Mutating a nanobody against a bacterial nuclear transport factor 2 family protein

Target sequence: MTTKEIVDKYFECVNKGDWDGWLELFDDKVVMDEQMLGHIEGRKDLAKGIEGLRSNKDFHNYPQEIVIEGERAVVICHLTTPFHNNKIDIRVANFYKIKNGKIVYFANFHDTAPFKG

Starting nanobody sequence: EVQLVESGGGLVQPGGSLRLSCAASGRTFSFYREGWYRQAPGKGRELVAGILPRVGKTGYADSVKGRFTISRDNAKNTLYLQMNSLRPEDTAVYYCAFGLDFWYEIPDEKYDYWGQGTLVTVSS

The predicted pose of the binder on its target:
Amino acid sequence: MTTKEIVDKYFECVNKGDWDGWLELFDDKVVMDEQMLGHIEGRKDLAKGIEGLRSNKDFHNYPQEIVIEGERAVVICHLTTPFHNNKIDIRVANFYKIKNGKIVYFANFHDTAPFKG
Amino acid sequence: EVQLVESGGGLVQPGGSLRLSCAASGRTFSFYREGWYRQAPGKGRELVAGILPRVGKTGYADSVKGRFTISRDNAKNTLYLQMNSLRPEDTAVYYCAFGLDFWYEIPDEKYDYWGQGTLVTVSS
């Protein structure tokens, strides 16, 4: 899969709630610097960190602007989700590094105040 | 992977104090929930104190409220339980537990990593 195809599939899986398909996009040894989850190494730990999302049918993250350069991508996206007693409605920047058709590094950046609530 | 090691248990007289430590090591250091559990002989494991480090919220079992304090040192990646005014009924094996998933609602908490436990004995 190309970088564009992986990024497109990423958001397709998220918005369908296909978390198994989403996890398959990641390398087994992926490194993630998720702004709320923190530093995660390995797909097994990543799977643990998102287990609660499997029951969240209102988790939506829509890409608004996609910038691709080689095997790197930045996506500006719009995230909406319930979170405990709050509703999250924020813009997020996602950064991807792709290698051999898998996400090997992911980071995101956003306002954290709505999560602290 | 992630490993949790408890320390600071021991024998103490009623009214005494102990501080338990739980050092976390490994390449993942992204924990949404951290807690202390205890298990007395012949009883089930029960939550003693919990912390949500990313939001700074703490919670305590009624039996320990006002006597125990949970805290965290982010630089050392270490969770603490300060136990004051100890009573014989606090005698138990104490476990720390860490969970990655911040999407679960309380009380539907899930913990992914557990320590091996440290014994606290409170007796005259």
């Amino acid at each position: 899969m190309t970088t564009k195809e992986i990024v497109d599939k990423y958001f397709e899986c998220v918005n369908k709630g296909d978390w198994d398909g989403w996890l398959e996009l990641f390398d087994d040894k992926v490194v993630m610097d998720e702004q709320m989850l923190g530093h995660i190494e390995g797909r097994k730990d990543l799977a643990k960190g998102i287990e609660g999302l499997r029951s969240n049918k209102d988790f939506h993250n829509y890409p608004q602007e996609i910038v691709i350069e080689g095997e790197r991508a930045v996506v500006i996206c719009h995230l909406t989700t319930p979170f405990h007693n709050n509703k999250i409605d924020i813009r997020v920047a996602n950064f991807y590094k792709i290698k051999n058709g898998k996400i090997v590094y992911f980071a995101n950046f956003h306002d954290t105040a709505p999560f602290k609530g | 992977e992630v490993q949790l090691v408890e320390s600071g248990g021991g024998l103490v007289q009623p009214g005494g104090s102990l501080r338990l430590s739980c050092a976390a090591s490994g390449r993942t250091f992204s924990f949404y929930r951290e807690g202390w559990y205890r298990q007395a002989p012949g009883k089930g494991r029960e939550l003693v104190a919990g912390i949500l480090p990313r939001v700074g919220k703490t919670g305590y079992a009624d039996s320990v409220k006002g006597r125990f304090t949970i805290s965290r040192d982010n630089a050392k990646n270490t969770l603490y339980l300060q136990m004051n005014s100890l009573r014989p009924e606090d005698t138990a094996v104490y476990y720390c537990a860490f969970g990655l998933d911040f999407w679960y609602e309380i009380p539907d908490e899930k913990y992914d990593y557990w320590g091996q436990g440290t014994l606290v004995t409170v007796s005259s």

The site spans the target's loop at M36 and L37, the helical region from D45 to L53, and the stretch around F83 and H84, with F115 nearby. Numbering is sequential along each chain, not by an antibody scheme. All structures and effects here come from computation, not experiment. Each mutant is made from, and compared with, the best design so far, called the incumbent.

Q: With T28M, R54L and W103K together, is the binder predicted to become less sticky toward the target?

A: Yes, less sticky. In the starting binder, T28 hydrogen-bonds to target E41 and D45, R54 bonds to the M36 backbone, and W103 nestles among G52, L53, F59, T81 and F83. The mutant cannot be placed reliably. Putting charged lysine in largely nonpolar surroundings is plausibly costly, but no single mutation can be blamed.

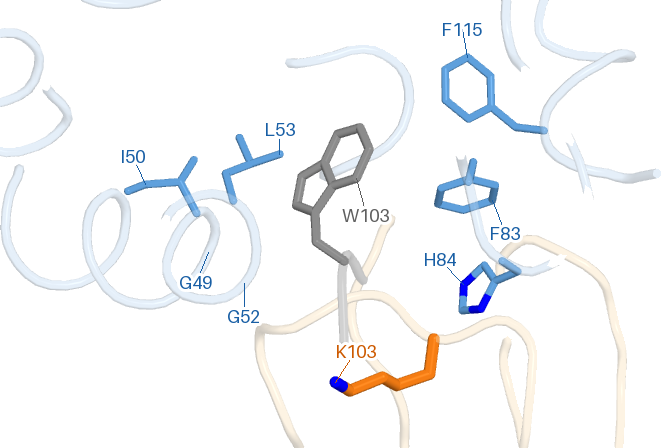
W103K, laid onto the earlier design's pose near target L53 and F83, with the old side chain gray, the new one orange and target residues blue. These views use one predicted model apiece and draw its polar contacts as dashes; the text counts only contacts that most of the models share.

Q: Is G56D expected to enhance or reduce affinity?

A: Neither. This CDR2 position makes no lasting target contact as glycine or aspartate. Binder L52 and V55 pick up target H84 and F115, respectively, to no clear benefit, and the starting design remains the incumbent.

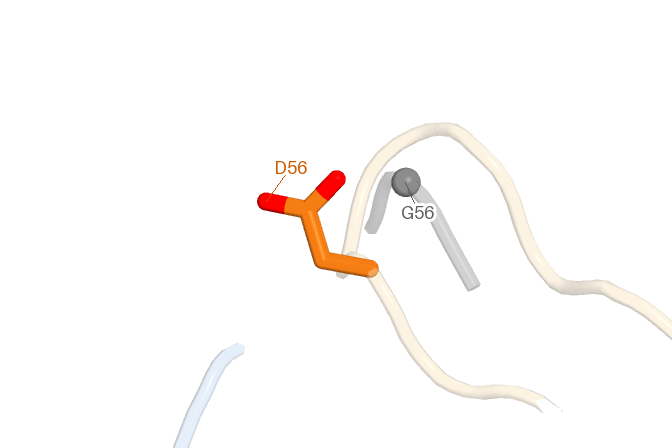
G56D, with no target residue close enough to be drawn.

Q: If the incumbent acquires Y104A, which way does predicted binding move?

A: Sharply upward. The CDR3 tyrosine lies against target E51 and G52, whereas alanine only grazes G52 and H84. Some contacts elsewhere go, but binder Y32 gains a hydrogen bond to the target's L37 backbone, L52 meets H84, and V55 meets F83. Removing the bulky ring may let the loops settle better. Y104A is carried forward.

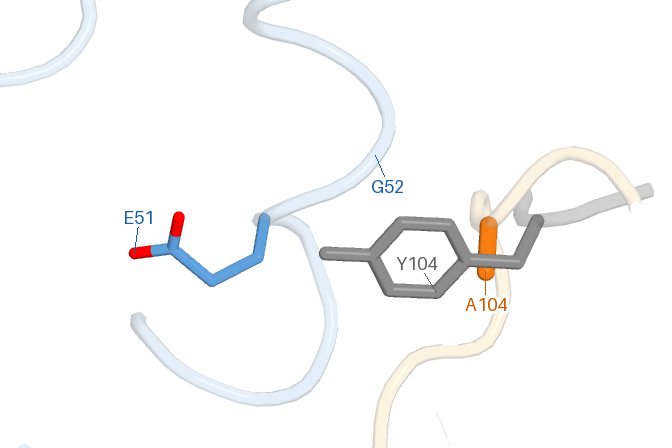
Y104A beside target E51 and G52.

Q: Does F29H leave the binder less sticky in the model?

A: Yes. In the incumbent, this CDR1 phenylalanine just brushes target D45. Histidine hydrogen-bonds to it, but binder D101 loses its bond to the target's E51 backbone. The new bond may not repay that loss, and F29 stays.

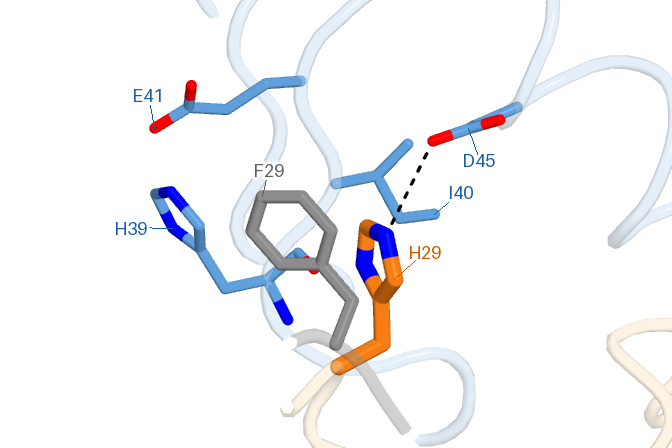
F29H near target H39, I40, E41 and D45.

Q: Should L52M be expected to raise or lower affinity?

A: Neither. Leucine and methionine both rest against target H84, suggesting that either nonpolar side chain serves at this CDR2 position. Binder R54 adds contact with target L37, but the incumbent is unchanged.

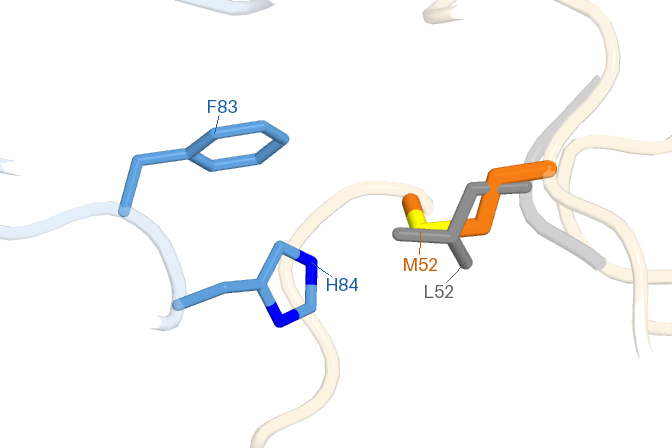
L52M beside target F83 and H84.

Q: Suppose the incumbent takes on S30N: where does modelled binding go?

A: Upward. The CDR1 serine hardly reaches target L37, while asparagine hydrogen-bonds to the backbone of L37 and H39. Its longer side chain, ending in an amide that can donate and accept bonds, probably bridges the gap better. S30N is kept.

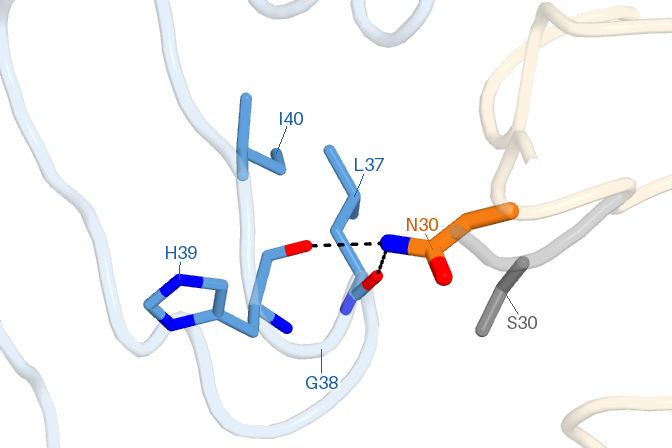
S30N alongside target L37, G38, H39 and I40.

Q: Is the L100Y mutant predicted to be less sticky?

A: Yes, less sticky. Either CDR3 side chain leans on target K48, so the ring finds no new partner. Binder K57 gains contact with target F83 and H84, but D101 loses its bond to the E51 backbone. The added bulk may displace that neighbouring aspartate. L100 stays.

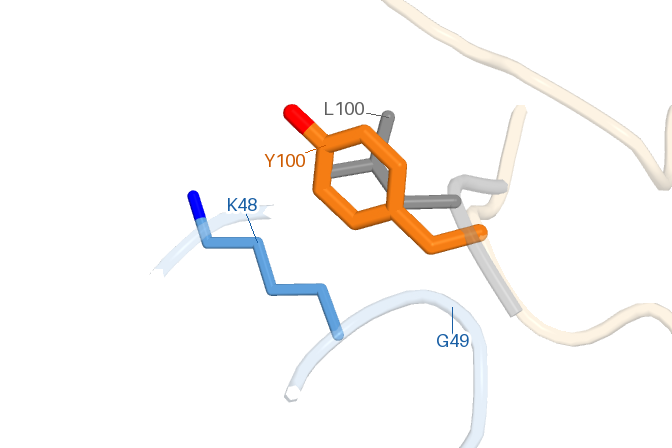
L100Y next to target K48 and G49.

Q: Is F102Y expected to be affinity-enhancing or affinity-reducing?

A: Reducing. In CDR3, F102 sits against target M36, L37 and F83 and makes a backbone-to-backbone hydrogen bond with G49. Tyrosine keeps the nonpolar contacts and bonds to E34 and H84, but the G49 bond disappears, as does binder Y32's hold on L37. Accommodating the hydroxyl seems to shift the fit, so F102 stays.

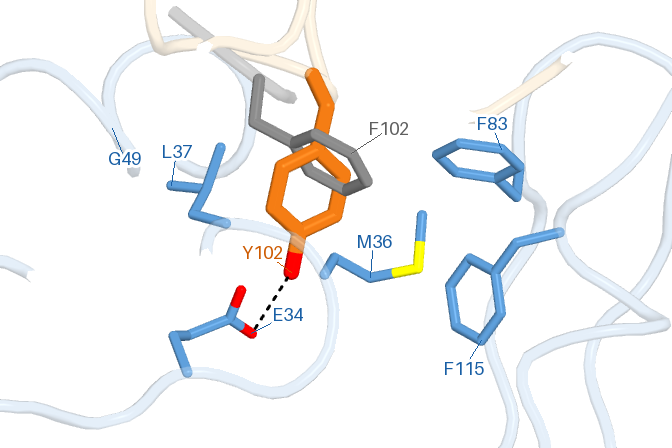
F102Y among target E34, M36, L37, G49, F83 and F115.

Q: Were the incumbent to gain R54V, which way would predicted binding move?

A: Steeply downward. The CDR2 arginine hydrogen-bonds to the target's M36 backbone, whereas valine offers M36 only nonpolar contact. Binder N30 also loses its bonds to L37 and H39. A long hydrogen-bond donor may steady the binder along this loop, and R54 is retained.

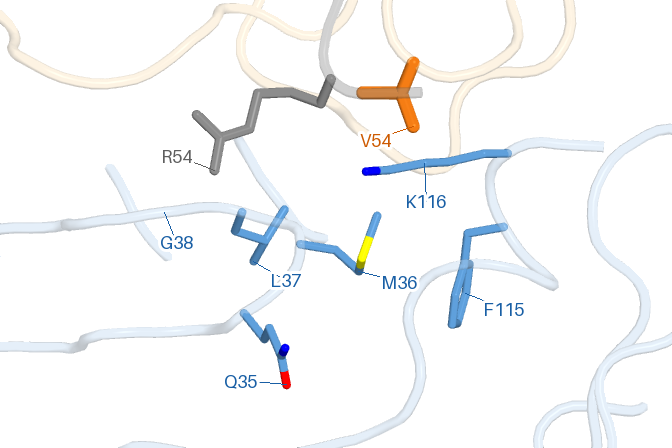
R54V near target Q35, M36, L37 and G38.

Q: With D101N, does the model make the binder less sticky?

A: Yes, much less. The CDR3 aspartate hydrogen-bonds to the backbone of target E51 and G52. Asparagine keeps only the G52 bond, and binder N30 lets go of L37 and H39. The side chains are similar in size, which suggests that the charged carboxylate matters as an acceptor for backbone NH groups. D101 stays.

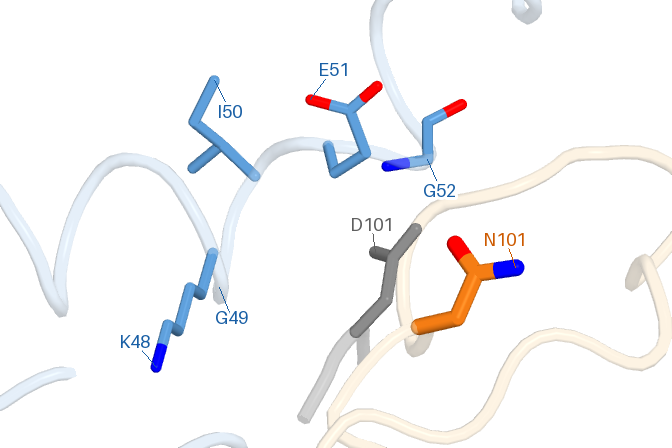
D101N beside the target stretch from K48 to G52.

Q: Is D101Q expected to strengthen or weaken binding?

A: To weaken it greatly. Where aspartate grips the backbone of target E51 and G52, glutamine leaves the binder with no dependable placement. Like asparagine, it lacks the negative charge, and its extra length may fit poorly too. The incumbent stands.

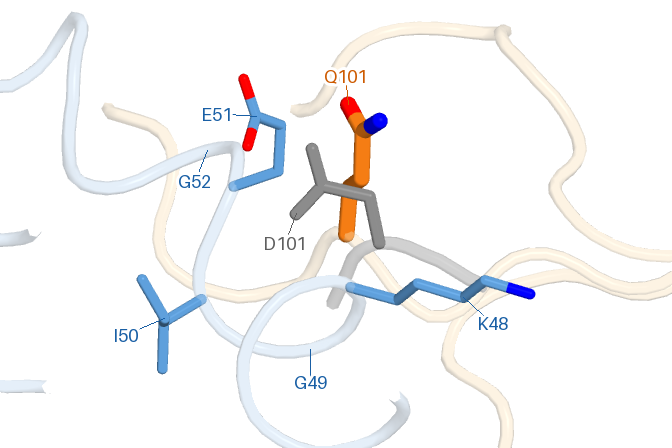
D101Q near target G49, I50, E51 and G52.

Q: If F31I, K57Y and P107D arrive together, which direction does computed binding take?

A: Upward. In CDR2, K57 only skims the target around F83 and F115, while tyrosine lies against H84 and G117 and hydrogen-bonds to N85, including its backbone. Binder positions 31 and 107 have no persistent target contact before or after. Elsewhere, binder L52 gains F83, N30 loses its L37 bond, and E105 stops bonding to H84. Y57 is the most visible explanation, but no mutant isolates it. All three mutations are carried forward.

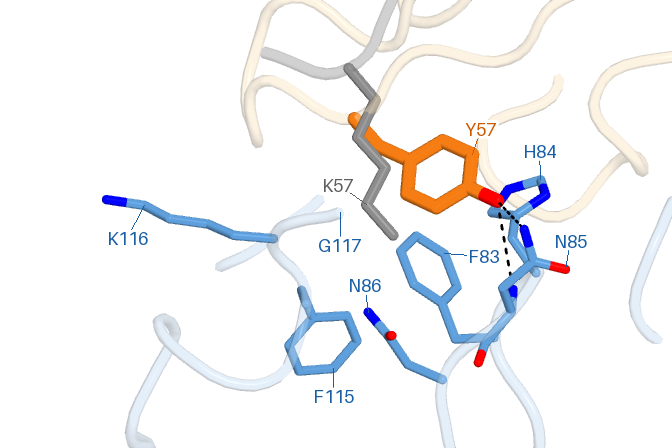
K57Y near target F83, H84, N85 and G117.

Q: Does Y32W make the binder less sticky, as predicted?

A: Yes, far less. Tryptophan preserves this CDR1 tyrosine's contact and backbone bond with target L37, and also reaches I40 and G49. However, binder V55 leaves target F115, and Y57 loses its bond to the N85 backbone. The larger ring may push CDR2 out of position, though the contacts hardly explain so large a drop. Y32 stays.

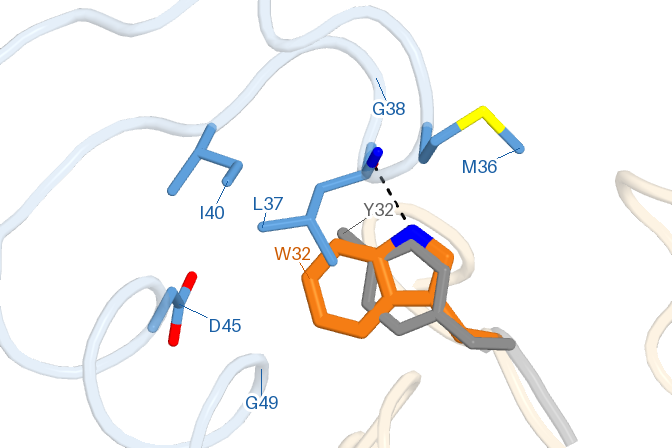
Y32W near target L37, I40 and G49.

Q: Is the expected effect of F102M on affinity a gain or a loss?

A: A loss. Methionine keeps the contacts with target M36 and L37 and the backbone bond with G49, but no longer meets F83. Binder Y57 also stops bonding to N85. A flexible chain probably fills this space less well than a flat ring, and F102 remains.

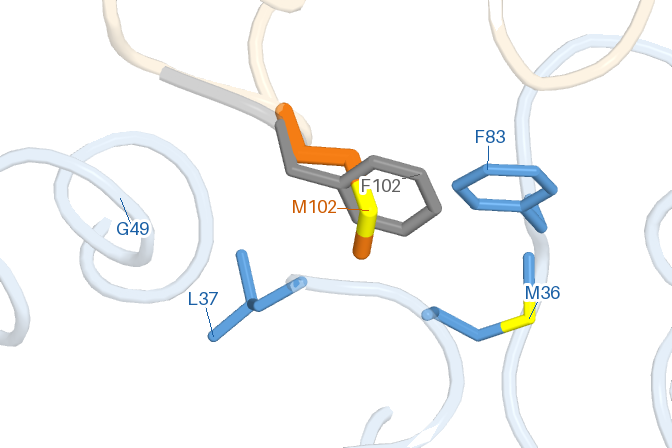
F102M among target M36, L37, G49 and F83.

Q: Should the incumbent acquire F102V, where would predicted binding head?

A: Downward. Valine likewise holds target M36, L37 and G49 but falls short of F83, while binder W103 loses F115 and Y57 loses its N85 backbone bond. Together with the tyrosine and methionine mutants, this suggests a preference for an aromatic ring without a polar tip. The incumbent is unchanged.

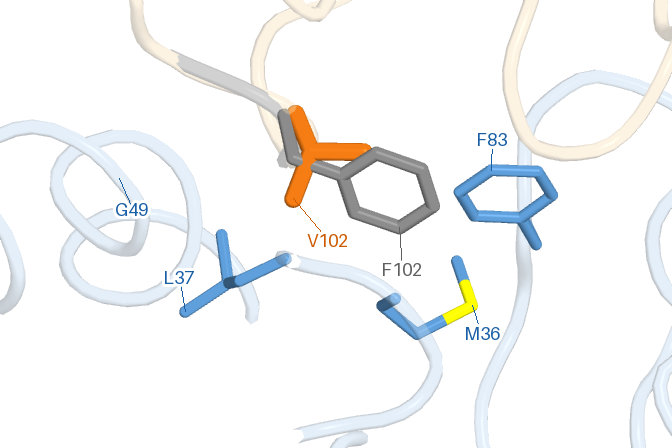
F102V with target M36, L37, G49 and F83.

The best design carries S30N, F31I, K57Y, Y104A and P107D. It is predicted to bind far better than the start, with moderate confidence in the modelled interface.

Final sequence: EVQLVESGGGLVQPGGSLRLSCAASGRTFNIYREGWYRQAPGKGRELVAGILPRVGYTGYADSVKGRFTISRDNAKNTLYLQMNSLRPEDTAVYYCAFGLDFWAEIDDEKYDYWGQGTLVTVSS

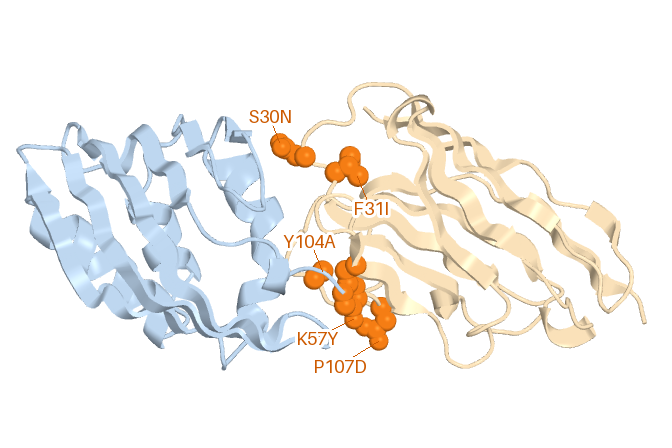
The final complex, with the target pale blue, the binder pale orange and side chains that differ from the start as orange spheres.

The predictions favor a binder centred on CDR3, with aspartate at 101 for the backbone of target E51 and G52, and phenylalanine at 102 against M36, L37 and F83. Binder W103 fills the largely nonpolar space by target I50, L53, F59, F83 and F115, though it is never mutated alone. Flanking these, leucine is preferred to tyrosine at 100, and alanine strongly so at 104.

Along the target's M36 to H39 stretch, the predictions favor binder side chains able to bond to backbone: Y32, R54 and N30, although the last two are not among the final design's steady contacts. Near target H84, leucine or methionine suits binder position 52, and Y57 reaches N85 as part of a favorable trio of mutations.

They argue against amides at binder position 101, tyrosine or nonaromatic replacements at 102, valine at 54, histidine at 29 and extra bulk at 32 or 100. In these models, a new contact is of little use when it comes at the cost of hydrogen bonds to the target's backbone.